Student: What is the target, and where does the binder sit?

Tutor: It is a YokE-like PH domain-containing protein from Clostridium. The site spans strands and neighbouring loops, offering nonpolar side chains, exposed backbone and some positive charge.

Student: The target sequence is MSKFYNEAIKKLDYDERPLCYLKCSLLTFVCRRGYRPGILIATNKRVFFYELNLGFWHTESFLYEDISSIEEREGILRKSIVMNVNGEEVKICNIISGDVQRFMAIAKDNIKVGRV

The starting binder, a 64-residue minibinder, is SEEEKRRLRRQFARDLTALRRIFRRKAREIRRKHGNSRRLLRAARREYAFEARGLVQFYGFFLQ

Predicted structure:
Amino acid sequence: MSKFYNEAIKKLDYDERPLCYLKCSLLTFVCRRGYRPGILIATNKRVFFYELNLGFWHTESFLYEDISSIEEREGILRKSIVMNVNGEEVKICNIISGDVQRFMAIAKDNIKVGRV
Amino acid sequence: SEEEKRRLRRQFARDLTALRRIFRRKAREIRRKHGNSRRLLRAARREYAFEARGLVQFYGFFLQ
Repeated sequence: MSKFYNEAIKKLDYDERPLCYLKCSLLTFVCRRGYRPGILIATNKRVFFYELNLGFWHTESFLYEDISSIEEREGILRKSIVMNVNGEEVKICNIISGDVQRFMAIAKDNIKVGRV
Repeated sequence: SEEEKRRLRRQFARDLTALRRIFRRKAREIRRKHGNSRRLLRAARREYAFEARGLVQFYGFFLQ
């Protein structure tokens, strides 16, 4: 088990459960610092990102109700995932570990349930 | 674990090799289509540097 995953799940709500995760990097339009490595977790409530930068942890939350689309896209070395969150593109890259197909299925299911 | 770290180091080396090959292919395509355009070749090199930095940051994070 990755120590980063164990730290990430400690940040979840008391009634929140992790369903699957990816070891990856985020690339967002708003943040031009480049790729941000971390742990991306699909939970029963949201898509949750845990990162550690300069000894400080940070989290980012993407509620399923705020995600208008999610798709798999070709990347430079491997496939990537692109989410549209409140009109902004969030790209998930460098997916070295985790079940991408399971992550996509869980996310799509939760997006559909949240809309209907 | 030390075993996971060894696997990550090997994957890092493979990824860097693959990325370098992709950049070399892009540079060859630029020269074939547009000649020795300094602007286009420099842009491709900047893209390569950005992607390579991303790999360093990713593997550095998970390797400690």

Tutor: None of these binders has been made or tested, so structures and outcomes alike are computed. Each trial is compared with the running best, initially this starting design.

Student: The first trial is F61->Y. In binder helix 2, F61 rests against target F4, P37, G38 and L52. Does the swap favour binding?

Tutor: It is predicted to disfavour binding. Tyrosine keeps target P37 and L52 but trades F4 and G38 for N53 and L54. Its hydroxyl may fit poorly in this largely nonpolar spot.

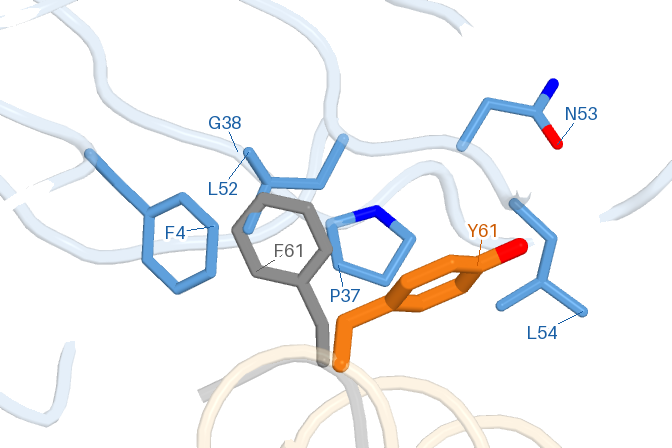
F61->Y near target F4, P37 and L52, with the old side chain gray, the new one orange and target residues blue. Here and below, any dashes link polar atoms that lie close in one sampled model; the discussion ignores those that don't recur across predictions.

Student: In binder helix 1, D15 touches target L77 and forms a salt bridge with R78. Is D15->W worth synthesizing for tighter binding?

Tutor: No, it is expected to bind far worse. No reliable bound arrangement emerges, perhaps because tryptophan removes the charge pairing and adds considerable bulk.

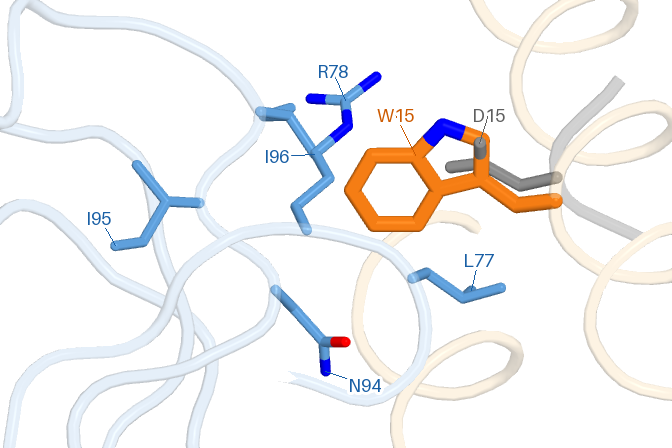
D15->W with target L77, R78 and I96.

Student: Next come E47->Y, F61->V and F62->G in helix 2. E47 grazes target I76, F61 has its original contacts, and F62 lies against target F4, K23, G38 and I39. How does binding change?

Tutor: Predicted binding erodes sharply. Y47 meets target I76, but V61 keeps only P37 and L52, and G62 hardly reaches K23. Binder E4 also loses its salt bridge to target K23. Removing two rings probably uncovers the patch, though no swap is isolated.

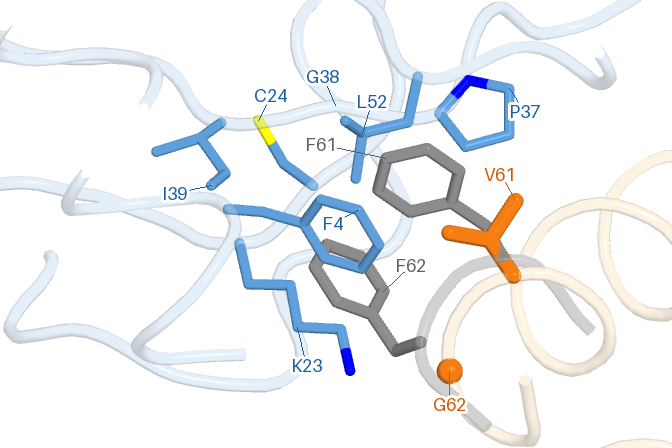
F61->V and F62->G with target F4, K23, P37 and L52.

Student: Are E47->A, Q57->I and F62->Y together a gain or a loss? E47 and F62 sit as before, while Q57, in helix 2, brushes target Y35 and P37.

Tutor: A predicted loss. A47 has no lasting contact, I57 meets target P37, and Y62 touches K23 and hydrogen-bonds to the G38 backbone. Position 62 loses target F4 and I39, and binder Y59 leaves target I96. That lost packing may outweigh the new bond.

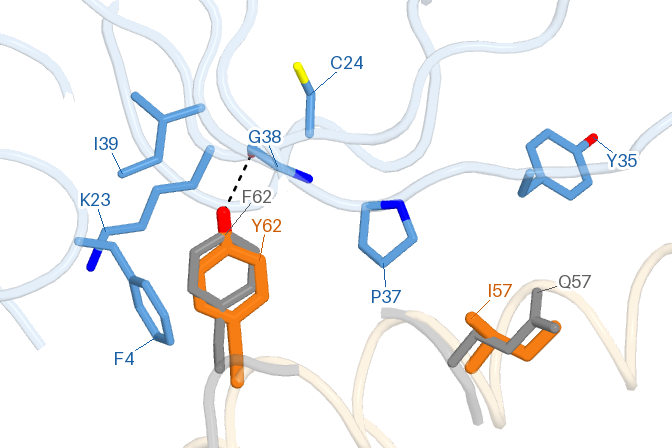
F62->Y and Q57->I with target F4, K23, P37 and G38.

Student: Now I22->A, F50->E and F58->L. I22, in helix 1, touches target I76. In helix 2, F50 covers target L27, G34 and Y35, and F58 covers K23, C24, P37, N94 and I96. Do these swaps reduce the hold?

Tutor: Yes, the modelled hold is greatly reduced. A22 still reaches target I76, and L58 keeps everything except K23. E50 merely hydrogen-bonds to target Y35, which binder E51 releases. Replacing a ring with a charge is a plausible cause, but the swaps share the result.

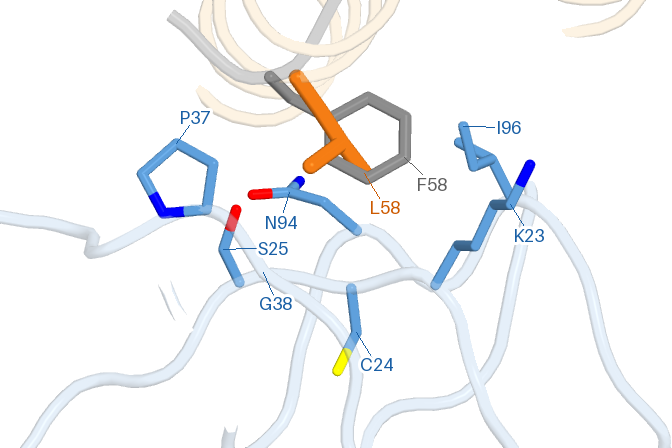
F58->L with target C24, P37, N94 and I96.

Student: Take F50->V alone, replacing that ring against target L27, G34 and Y35. Is binding increased, decreased or unchanged?

Tutor: Greatly decreased, by prediction. Valine makes no stable target contact, and binder F61 slips off target F4 and G38. Being nonpolar seems insufficient here without the ring's reach.

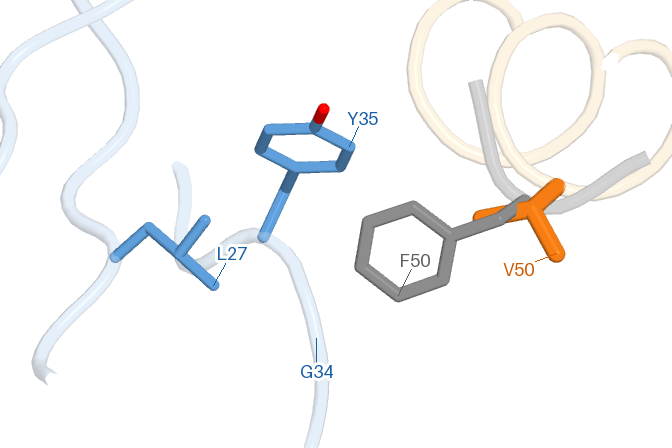
F50->V with target L27, G34 and Y35.

Student: Do D15->N, L19->M and Q57->A favour binding? D15 pairs with target R78, L19 in helix 1 skims target I76 and L77, and Q57 skims Y35 and P37.

Tutor: They strongly disfavour predicted binding, leaving no dependable complex. Asparagine resembles aspartate without its charge, so the lost salt bridge may matter, although the other swaps could contribute.

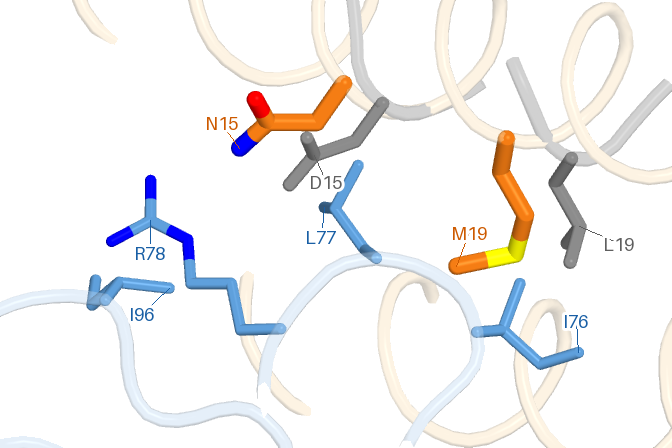
D15->N and L19->M with target I76, L77 and R78.

Student: Binder E3, in helix 1, has no persistent target contact. Is E3->A worth synthesizing?

Tutor: Probably not; computed binding looks unchanged. Alanine also stays clear of the target, which likely explains the indifference.

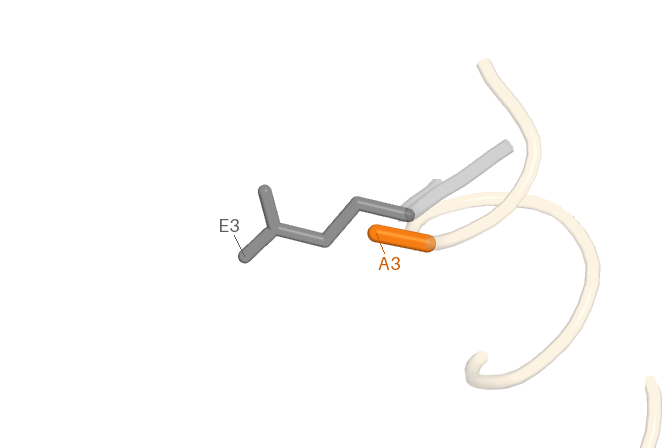
E3->A, with no target residue close enough to draw.

Student: Binder K26, also in helix 1, lacks a regular target partner too. What does K26->R do?

Tutor: It leaves predicted binding about as is. Arginine grazes target I76, and binder F23 now rests on that residue. The charge is preserved, and these extra contacts apparently add little.

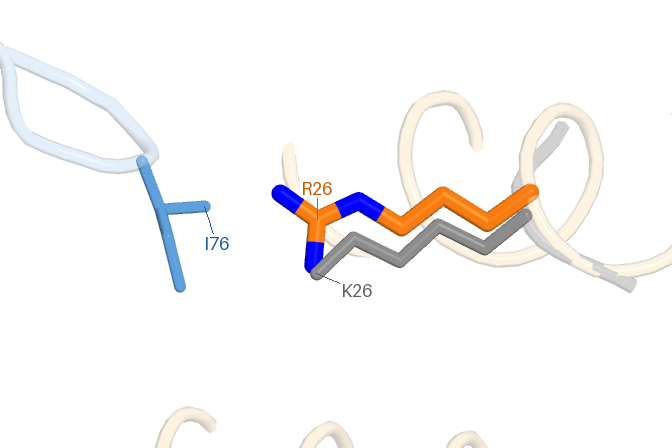
K26->R with target I76.

Student: Binder A52, in helix 2, does not consistently touch the target. Is A52->H a gain or a loss?

Tutor: Neither one, in the predictions. Histidine finds no lasting target partner either, so the position probably lies outside the interface.

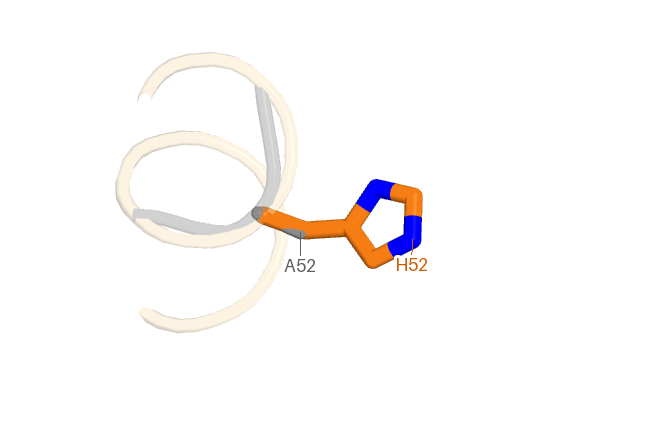
A52->H, with no target residue near enough to show.

Student: Consider E4->A, L19->I and G54->P. Binder E4, in helix 1, pairs with target K23, L19 skims I76 and L77, and binder G54, in helix 2, brushes target Y35 and N94. Is the hold reduced?

Tutor: Yes, the expected hold is much reduced, and the binder cannot be placed with confidence. Proline may disrupt helix 2, and alanine cannot form the salt bridge, but their effects cannot be separated from the isoleucine's.

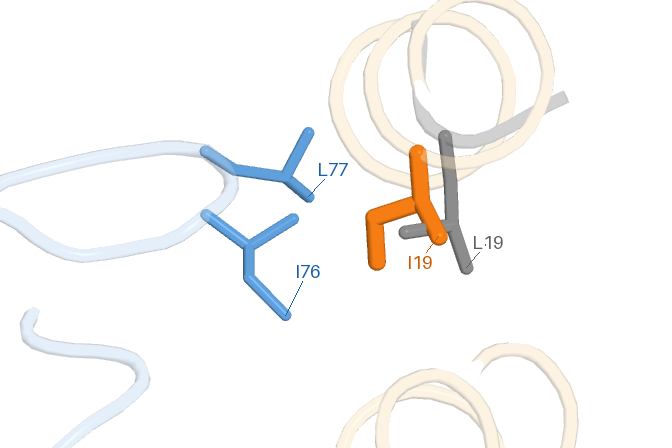
L19->I with target I76 and L77, the variant laid onto the earlier design's pose.

Student: How would you classify L19->A alone, given leucine's light contact with target I76 and L77?

Tutor: Predicted binding is greatly decreased. Alanine touches target L77, and binder F61 loses target G38, which hardly explains so large a drop. Leucine might help hold the binder's helices in position.

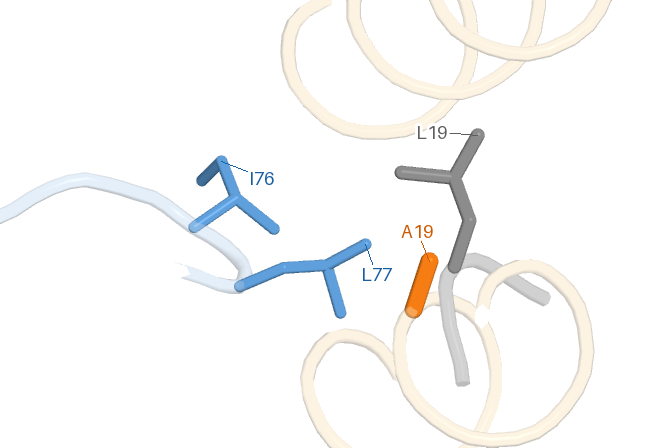
L19->A with target I76 and L77.

Student: Next are E51->D, F58->N and F62->Y. E51, in helix 2, hydrogen-bonds to target Y35 and lies against it and I76. F58 covers target K23, C24, P37, N94 and I96, and F62 covers F4, K23, G38 and I39. Do they favour binding?

Tutor: They favour predicted binding, and all three carry forward as the running best. D51 keeps the bond to target Y35 and contact with I76. N58 hydrogen-bonds to target S25 and the N94 backbone while touching P37 and I96. Y62 meets target F4, K23, L52 and I96, and binder Q11 bonds to the I96 backbone. The added hydrogen bonds may help, but no swap earns sole credit; Y62 also appeared in a losing combination.

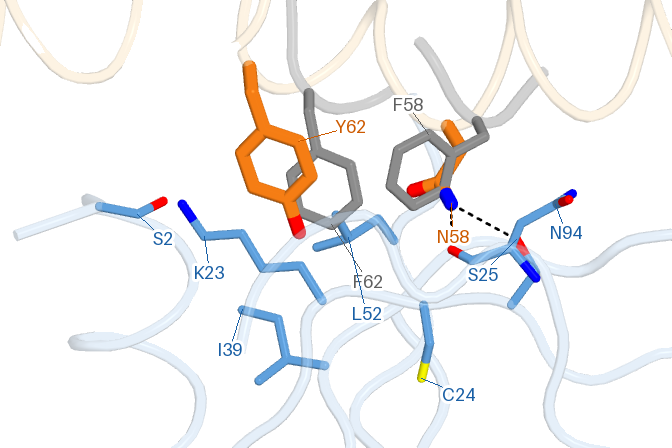
F62->Y and F58->N with target K23, S25, L52 and N94.

Student: On that design, are Q11->W, N58->W and Y59->L worth synthesizing? Q11, in helix 1, bonds to the target I96 backbone, N58 bonds to S25 and N94, and Y59, in helix 2, leans on I96.

Tutor: No, predicted binding is far worse, with no trustworthy bound structure. Two tryptophans may crowd the area around target I96 while displacing those hydrogen bonds.

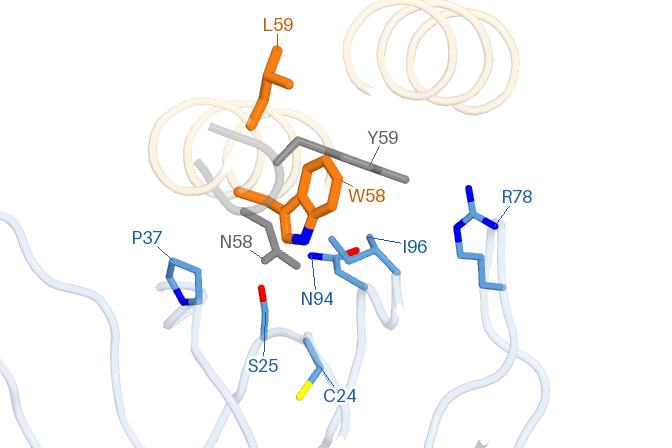
N58->W and Y59->L with target S25, P37, N94 and I96.

Student: How do Q11->N, D15->E and L55->N change binding? Q11 bonds to target I96, D15 pairs with R78, and both D15 and L55, in helix 2, touch target L77.

Tutor: They severely erode modelled binding, and no convincing complex forms. Glutamate keeps the charge, but altered reach at binder positions 11 and 15, or a polar group against target L77, could each be responsible.

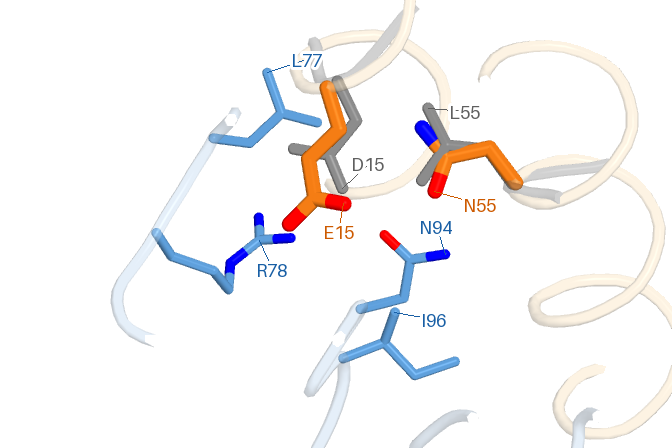
D15->E and L55->N with target L77, R78 and I96, the variant laid onto the earlier design's pose.

Student: Is N58->I a gain or a loss? The asparagine bonds to target S25 and the N94 backbone and touches P37 and I96.

Tutor: A predicted gain, and it joins the running best. Isoleucine gives up both bonds and nestles against target C24, P37 and I96. Binder Q57 now meets target P37, while Y62 leaves target I96 and bonds to the G38 backbone. Compact nonpolar packing seems worth more than those bonds in this setting, though leucine here belonged to a losing combination.

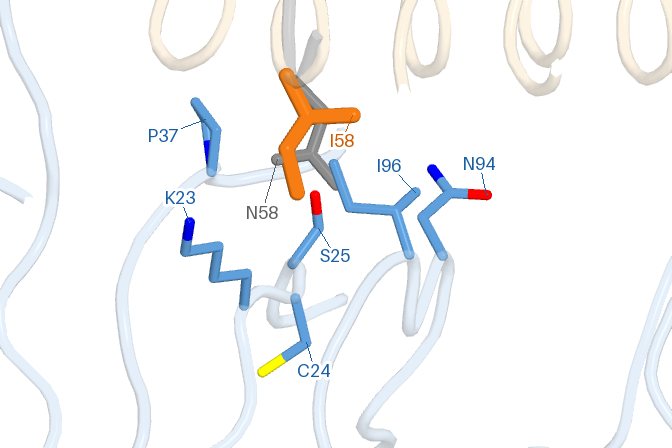
N58->I with target C24, S25, P37 and I96.

Student: Which design is best overall?

Tutor: The one carrying E51->D, F58->I and F62->Y, which has a confidently modelled interface and is predicted to bind better than the start: SEEEKRRLRRQFARDLTALRRIFRRKAREIRRKHGNSRRLLRAARREYAFDARGLVQIYGFYLQ

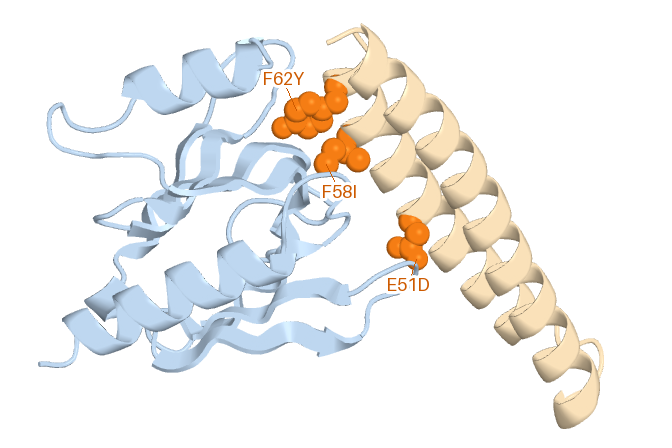
The whole final complex, with the target pale blue, the binder pale orange and side chains that differ from the start as orange spheres.

Student: What does this target want from a binder?

Tutor: The predictions favour phenylalanine at binder position 50 against target G34 and Y35, phenylalanine at 61 against F4, P37 and L52, and isoleucine at 58 against C24, P37 and I96. They also favour keeping binder L19 despite its light contact, and D15 opposite target R78.

With less certainty, since these changed only in groups, they favour a ring at binder 62 near target F4, aspartate at 51 bonding to Y35, and glutamate at 4 opposite K23. The same holds for binder I22 and L55 against target I76 and L77, and binder Q11 and Y59 at target I96.

Avoid shrinking binder 19 or 50, tyrosine at 61 and tryptophan at 15, and be wary of proline within helix 2 or tryptophans around target I96. The swaps tried at binder 3, 26 and 52 make little predicted difference.